The target was a bacterial ubiquitin-like domain-containing protein. Its binding site ran from a stretch of beta strand across a neighbouring helix and into the loops around them, and the binder was an antibody Fv.

Target sequence: MGKVRVTIMDTTGSKSQEASLPDDAPVRRIVAKLVQMMSLPTTGPDGQPMSYKFHHKASGTQLTDEQTLADANVQDGDVLRLQPEITAGRAIG

Starting design: VH: QVQLVQSGAEVKKPGASVKVSCKASGYTFTNYSMNWVRQAPRQGLEWMGMINPNPGNTRYAQKFKDRVTMTRDTSTSTVYMELSSLRSEDTAVYYCARSAVDIENPAMEYWGQGTLVTVSS VL: DIVMTQTPLSLSVTPGQPASISCRSSESLVDDDGYTLLYWYLHKPGQPPQLLIYLVSNRFSGVPDRFSGSGSGTDFTLKISRVEAEDVGVYYCMQWLQDPYTFGGGTKVEIK

Modelled complex:
Amino acid sequence: MGKVRVTIMDTTGSKSQEASLPDDAPVRRIVAKLVQMMSLPTTGPDGQPMSYKFHHKASGTQLTDEQTLADANVQDGDVLRLQPEITAGRAIG
Amino acid sequence: QVQLVQSGAEVKKPGASVKVSCKASGYTFTNYSMNWVRQAPRQGLEWMGMINPNPGNTRYAQKFKDRVTMTRDTSTSTVYMELSSLRSEDTAVYYCARSAVDIENPAMEYWGQGTLVTVSS
Amino acid sequence: DIVMTQTPLSLSVTPGQPASISCRSSESLVDDDGYTLLYWYLHKPGQPPQLLIYLVSNRFSGVPDRFSGSGSGTDFTLKISRVEAEDVGVYYCMQWLQDPYTFGGGTKVEIK
């Protein structure tokens, strides 16, 4: 199994953290593990459920939950911005 | 040459609080989470919680949630663990331990030397 | 909480002989991606705990090849093919699957 070393960045761009991620797992599973390992909040300011998406800086695209990092051609040294989203009533996955 | 250097031993009375420090060097402090693990005399290891120093998010084991606070100072690359309302069963060696954000290898690979906290009446 | 049960509690071994330590978890340690989040630590006298084995069977950097891990699901084994004096200490299995992360009760290995 391959790994890719990336920089995980918050939405403001002011905080970053290096991570080693599998290139063959779905994004949704990578995000779920990062929530645990980085102690990310899972509820918003009013207690609303929220989740996270990856924005791939080099390509300018948001990755889909079922995509792998290999599918998205994420390379070592790339930046993935971790975008929080409120999950209630979400129509597109 | 990753180093985690903890503050010195402490003696406390029941009901007091203790704050143990863990100063990191030899790596980029904000790229790794810091765990706290303790060991009471003649007992096993017990995970207490963790802090991601960037931006300071914490997760605490339910057993300690109401009594533990973990903080950090990024300017000194130091994490702190404070345990309040101390009881005799809190007598233990307290360790900090670094973990990487590595989904395939999430491990506490480097540990501090330990800080003995003795709670005696 | 996931309970980790180790056997034996202690083990007295003649130098050069093999040793085997069992660890059983109360729930499967396999995550959604098929990784088994089981770790082995050695706590030598006077030192902090040190990582030996990650993800069931992978030796951490600098760990001698006489240490090997195996198992699946809920049953795991650490083997030392030839015990040396420097291997004395308490061995712990540990799960990283779910909060709180938990350790086994430990297995003390001594030289006789």

All structures and binding outcomes here were computed, and none was measured. HC and LC mark the binder's heavy and light chains, and numbering is sequential along each chain, with no antibody scheme applied.

## Candidate 1: HC S33->R

Compared with the starting design, HC S33->R was predicted to reduce affinity for the target. This CDR-H1 serine had hydrogen bonded to the backbone of target M37. With arginine, the complex could not be placed reliably, so its contacts were unknown. A long, charged side chain probably fitted poorly where a small hydroxyl had reached the main chain. Serine stayed.

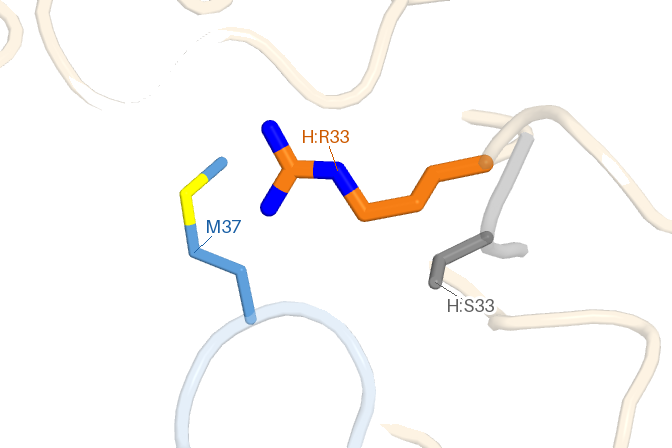
HC S33->R beside target M37, with the old side chain in gray, the new one in orange and the target in blue. These views use one predicted model apiece and draw its polar contacts as dashes; the text counts only contacts that most of the models share.

## Candidate 2: HC I103->M

Basically, HC I103->M pushed predicted binding upward. In CDR-H3, isoleucine had made a backbone-to-backbone hydrogen bond with target S20 and rested against target L21, P22, I30, K33 and L34. Methionine kept all of this except the L34 contact, so the contacts alone did not explain the gain. Its flexible, unbranched chain may have settled more easily into this largely hydrophobic patch. The change was carried forward.

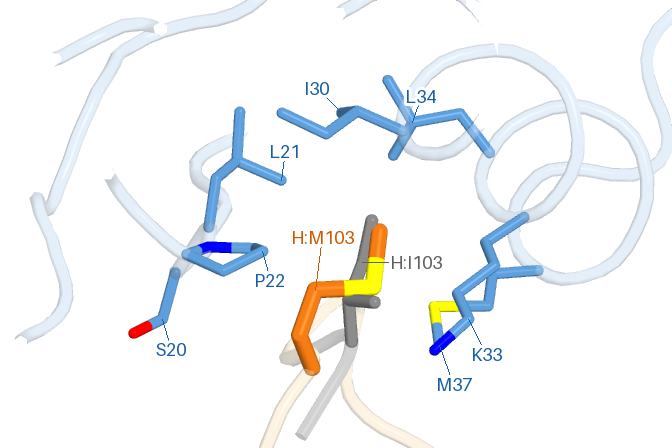
HC I103->M among target S20, L21, P22, I30, K33, L34 and M37.

## Candidate 3: HC R59->K

Carrying HC R59->K, the binder was predicted to attach far less firmly than the best design so far. The CDR-H2 arginine had hydrogen bonded to the backbone of target Q36 and lain against target Q36 and S39. Lysine gave no trustworthy binding geometry. Since the positive charge was preserved, the reach and hydrogen bonding of the guanidinium group probably mattered, and arginine was retained.

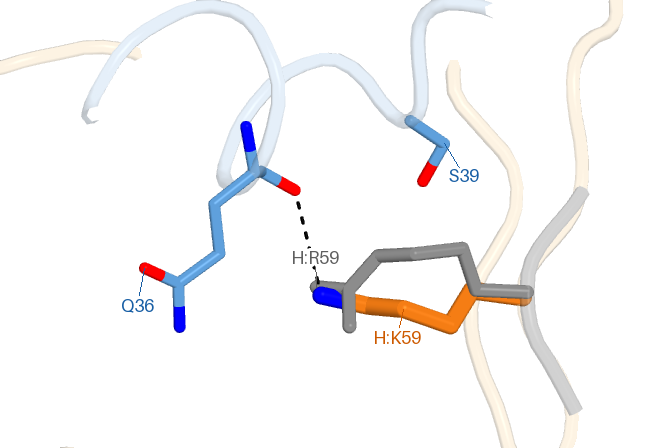
HC R59->K with target Q36 and S39.

## Candidate 4: HC D102->H

Between HC D102->H and the best design so far, the predicted advantage went heavily to the latter. In that design the CDR-H3 aspartate leaned on target S20, and in the starting complex it had also formed a salt bridge with target K3. The histidine variant could not be positioned with confidence and was dropped. Added bulk and the loss of negative charge were both plausible causes.

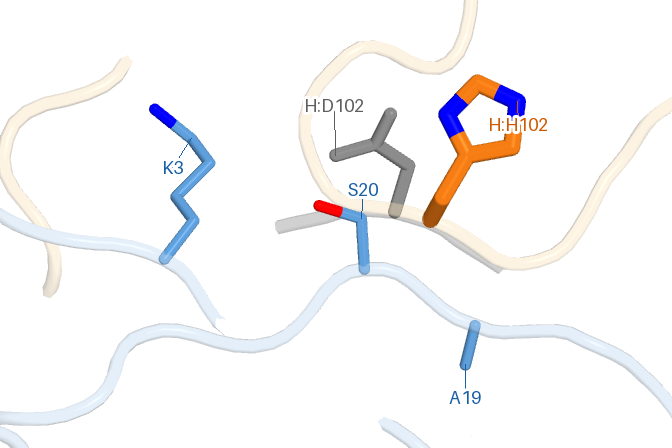
HC D102->H near target K3, A19 and S20.

## Candidate 5: LC D33->L

LC D33->L seemed to help binding in the prediction. This CDR-L1 aspartate had lain against target R29 and K33 and formed salt bridges with both. Leucine kept the packing without the bridges. Elsewhere, HC N31 lost its contacts with target E18, and HC S33 its hydrogen bond to target M37.

Those losses did not account for a gain. Arginine and lysine do have long aliphatic stems, however, and leucine may have covered them at a lower desolvation cost. It joined HC M103 in the best design so far.

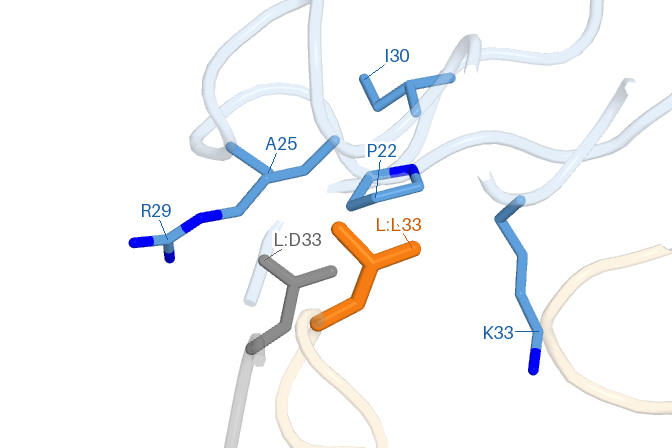
LC D33->L beside target P22, A25, R29, I30 and K33.

## Candidate 6: HC V101->K

HC V101->K in the binder was expected to lower affinity sharply. The CDR-H3 valine had nestled against target M38, whereas no dependable arrangement emerged for lysine. Placing a long, charged side chain at a nonpolar contact was the likely problem, and valine remained.

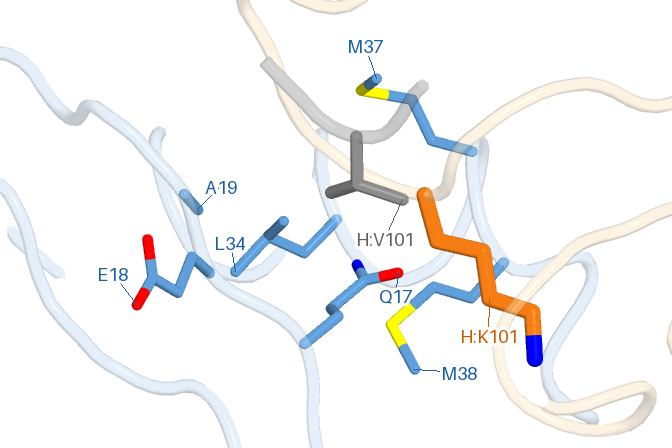
HC V101->K with target Q17, E18, A19, L34, M37 and M38.

## Candidate 7: HC P55->S

HC P55->S, compared with the best design so far, was predicted to enhance affinity. The CDR-H2 proline had only grazed target K15, and serine only grazed target K15 and M38. The larger differences lay nearby: HC N31 regained its packing and hydrogen bond with target E18, and HC S33 its bond to the backbone of target M37, while HC N54 came away from target K15. Removing proline's constraint may have let the loops seat better. Serine was kept.

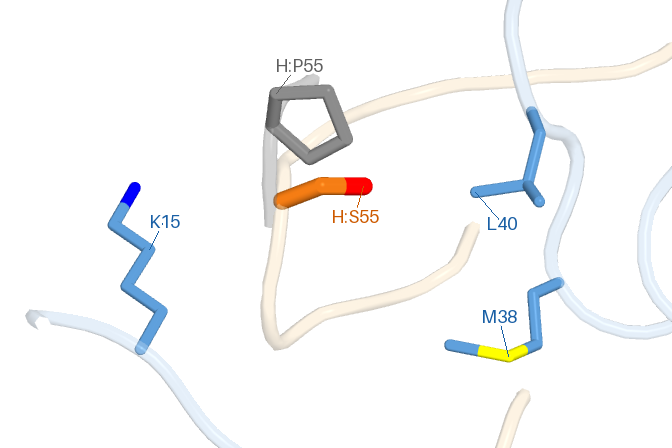
HC P55->S near target K15, M38 and L40.

## Candidate 8: LC Y101->L

In short, LC Y101->L moved computed binding downward. The CDR-L3 tyrosine had hydrogen bonded to target Q36. Leucine, shorter and without a hydroxyl, made no lasting contact, and the backbone of LC L97 also lost its bond to that glutamine. Losing both with nothing in return probably caused the decline, and tyrosine stayed.

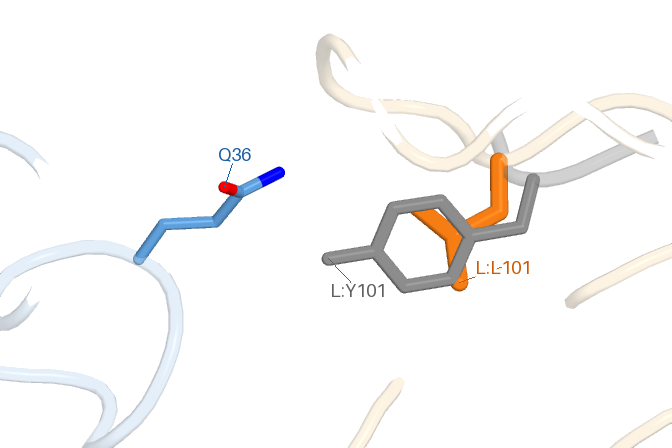
LC Y101->L beside target Q36.

## Candidate 9: HC N54->D

With HC N54->D, the binder was expected to hold the target much less firmly. The CDR-H2 asparagine had hydrogen bonded to the backbone of target S16 and touched target Q17. Aspartate instead lay against target K15, close to the like charge of target D10. HC N31 lost its hold on target E18, and HC N52 its bond to target Q17.

New contacts from HC D102 to target A19 and S20, and from LC L33 to target I30, did not compensate. Trading a hydrogen bond donor for a repelled charge probably upset this edge of the interface, and the change was discarded.

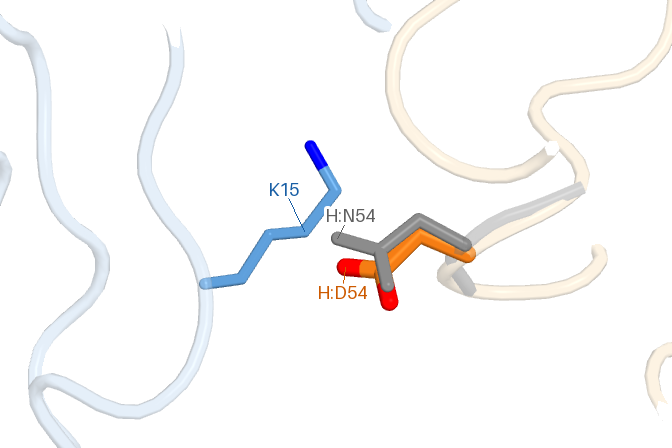
HC N54->D near target K15, with the old binder laid onto the new pose.

## Candidate 10: LC D99->N

LC D99->N against the best design so far was a predicted tie. The CDR-L3 aspartate had scarcely reached target Q36, and asparagine had no persistent contact. Meanwhile HC R59 exchanged its contacts with target Q36 for hydrogen bonds to the backbones of target V35 and L40. The charge at this peripheral position appeared to matter little, and the change was not adopted.

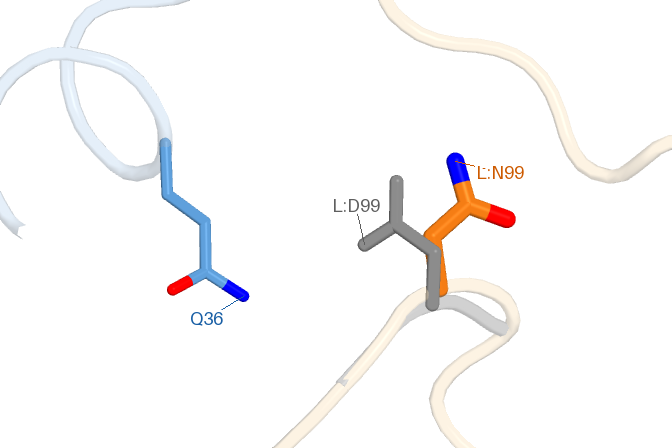
LC D99->N with target Q36.

## Candidate 11: HC T30->D

HC T30->D seemed not to matter for modelled binding. Threonine and aspartate alike merely brushed target Q17, so this CDR-H1 side chain was probably exposed enough to tolerate a charge. Threonine was left in place.

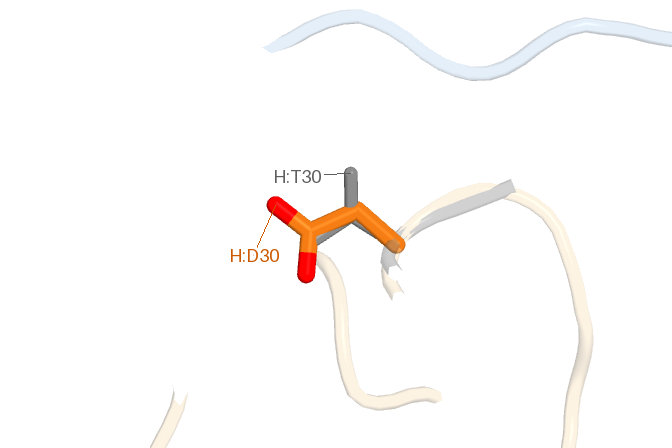
HC T30->D, with no target residue close enough to be drawn.

## Candidate 12: HC D102->L

Putting HC D102->L into the binder was expected to lower affinity greatly. Leucine lay against target S20 just as aspartate had. The backbone of HC N31 gained a hydrogen bond to target Q17, while HC N54 lost contact with that residue. These small shifts did not explain so large a drop, but as with histidine, the missing carboxylate was a reasonable suspect. Aspartate stayed.

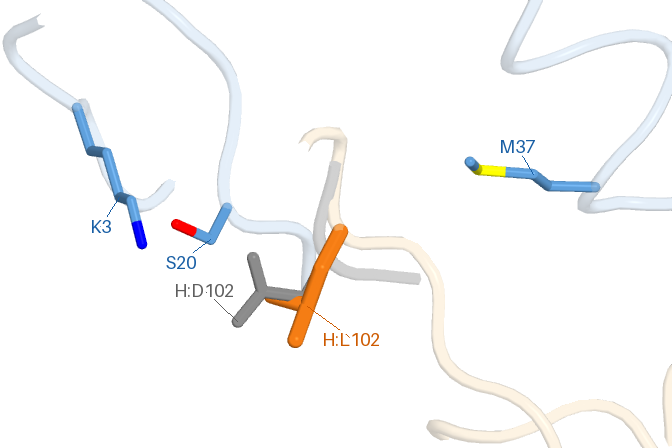
HC D102->L near target K3, S20 and M37.

## Candidate 13: LC W96->N

Relative to the best design so far, LC W96->N was predicted to enhance affinity. The bulky CDR-L3 tryptophan had made only glancing contact with target K33 and Q36. Asparagine hydrogen bonded to target Q36 through its backbone, while LC L97 and LC Y101 lost their bonds to it. That exchange was no obvious gain, although the smaller residue may have let the loop sit more comfortably against the helix. The change was carried forward.

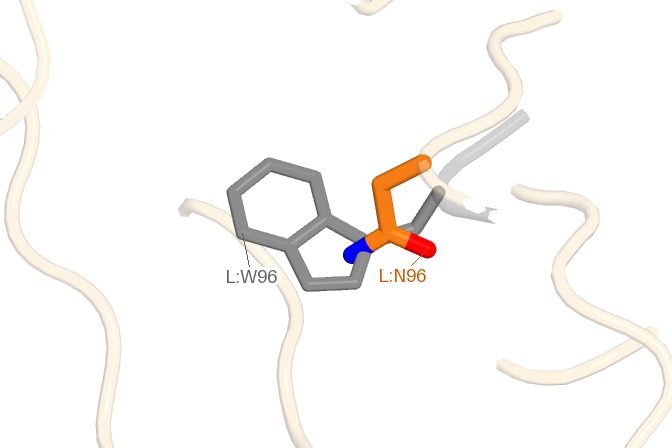
LC W96->N, with no target residue near enough to appear.

## Candidate 14: HC D102->T

Essentially, HC D102->T drove predicted binding steeply downward. In the best design so far, aspartate both touched target S20 and formed the salt bridge with target K3. Threonine only skimmed target S20 and M37, and a new bond from the backbone of HC N31 to target Q17 did not make up for it. The loss with even a small, polar replacement pointed to charge more than bulk, and the change was rejected.

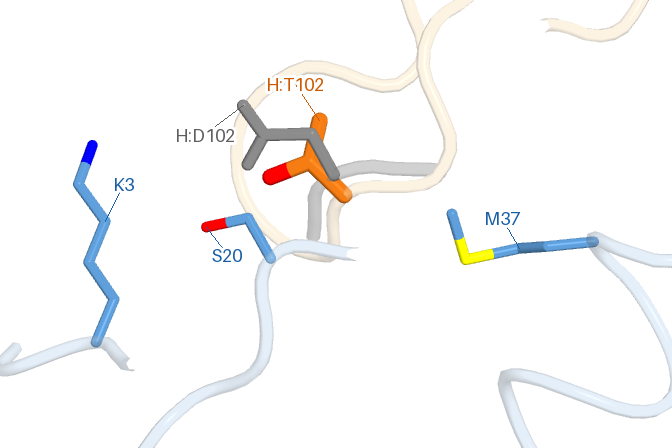
HC D102->T beside target K3, S20 and M37.

## Candidate 15: HC V101->I

Carrying HC V101->I, the binder was predicted to attach about as firmly as before. Isoleucine preserved valine's contacts with target A19, M37 and M38 and its main-chain hydrogen bond with target S20. It also reached target Q17, to which the backbone of HC T30 gained a bond. There was apparently room for a slightly larger nonpolar residue but no reward for it, so valine remained.

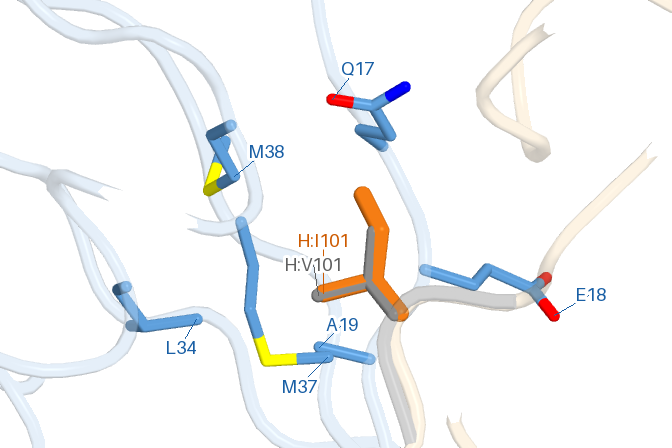
HC V101->I among target Q17, E18, A19, L34, M37 and M38.

## Candidate 16: HC M103->I

Setting HC M103->I against the best design so far gave the predicted advantage to the existing design. By now methionine contacted target L34 and M37 as well as L21, P22, I30 and K33. Going back to isoleucine kept the main-chain bond with target S20 but gave up L34 and M37, although the backbone of HC T30 gained a bond to target Q17. Methionine, now favored in two backgrounds, probably fitted the patch better and was retained.

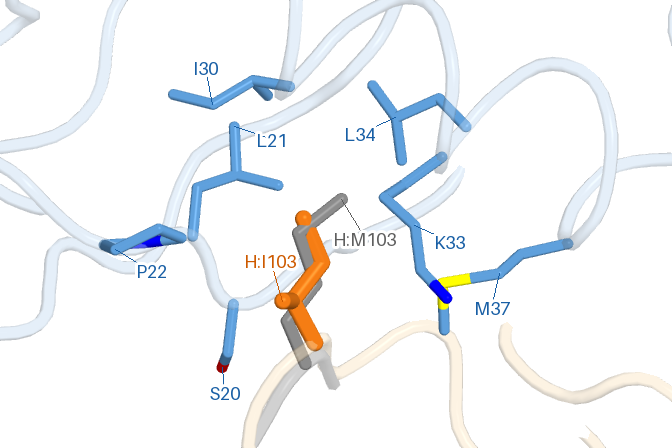
HC M103->I with target S20, L21, P22, I30, K33, L34 and M37.

## Candidate 17: HC D102->L

HC D102->L, this time alongside LC N96, seemed to hurt predicted binding badly. Aspartate had paired with target K3 and rested against target S20, while the leucine variant yielded no reliable complex to inspect. The result agreed with the earlier replacements in suggesting a need for the carboxylate, and aspartate was kept.

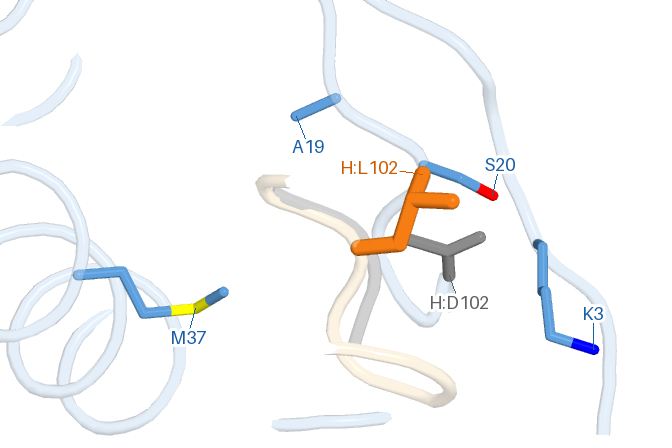
HC D102->L near target K3, A19, S20 and M37.

## The final design and what the target favors

The best design overall was candidate 13, carrying HC P55->S + HC I103->M + LC D33->L + LC W96->N. It was predicted to bind far better than the starting design, and its interface was modelled with confidence.

Final design: VH: QVQLVQSGAEVKKPGASVKVSCKASGYTFTNYSMNWVRQAPRQGLEWMGMINPNSGNTRYAQKFKDRVTMTRDTSTSTVYMELSSLRSEDTAVYYCARSAVDMENPAMEYWGQGTLVTVSS VL: DIVMTQTPLSLSVTPGQPASISCRSSESLVDDLGYTLLYWYLHKPGQPPQLLIYLVSNRFSGVPDRFSGSGSGTDFTLKISRVEAEDVGVYYCMQNLQDPYTFGGGTKVEIK

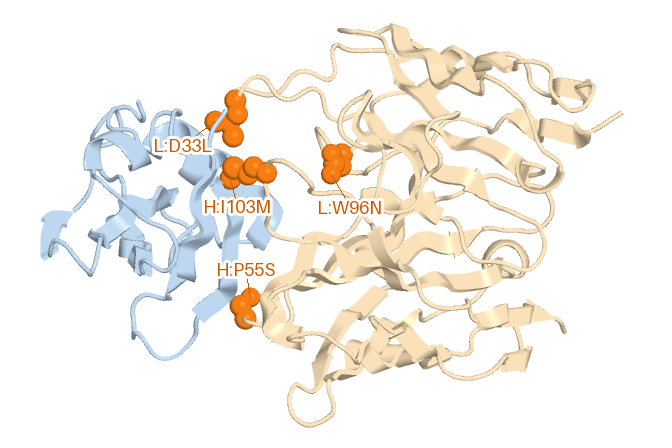
The whole final complex, with the target in pale blue, the binder in pale orange and the side chains that differ from the start as orange spheres.

The predictions favored a CDR-H3 that paired its backbone with target S20 and offered three kinds of side chain. These were a compact hydrophobe, valine or isoleucine, at HC 101 against target A19, M37 and M38; aspartate at HC 102 near target K3; and flexible methionine at HC 103 between strand and helix.

Around that core, they favored polar residues that hydrogen bonded to the target's backbone: small HC S33 at target M37, neutral HC N54 at target S16 and long HC R59 at target Q36. Serine was preferred to proline at HC 55. In the light chain, they favored leucine at LC 33 against target R29 and K33, with LC D31 still supplying a salt bridge to the latter, and asparagine over tryptophan at LC 96 beside target Q36. Tyrosine outdid leucine at LC 101, though that comparison preceded the change at LC 96. HC 30 and LC 99 were indifferent to the changes tried.

The predictions argued most strongly against replacing HC D102, putting lysine at HC 101 or HC 59, and bringing a negative charge to HC 54 near target D10. Even swaps that looked conservative, arginine to lysine and asparagine to aspartate, carried large predicted costs where the original side chain was bonded to the target's backbone.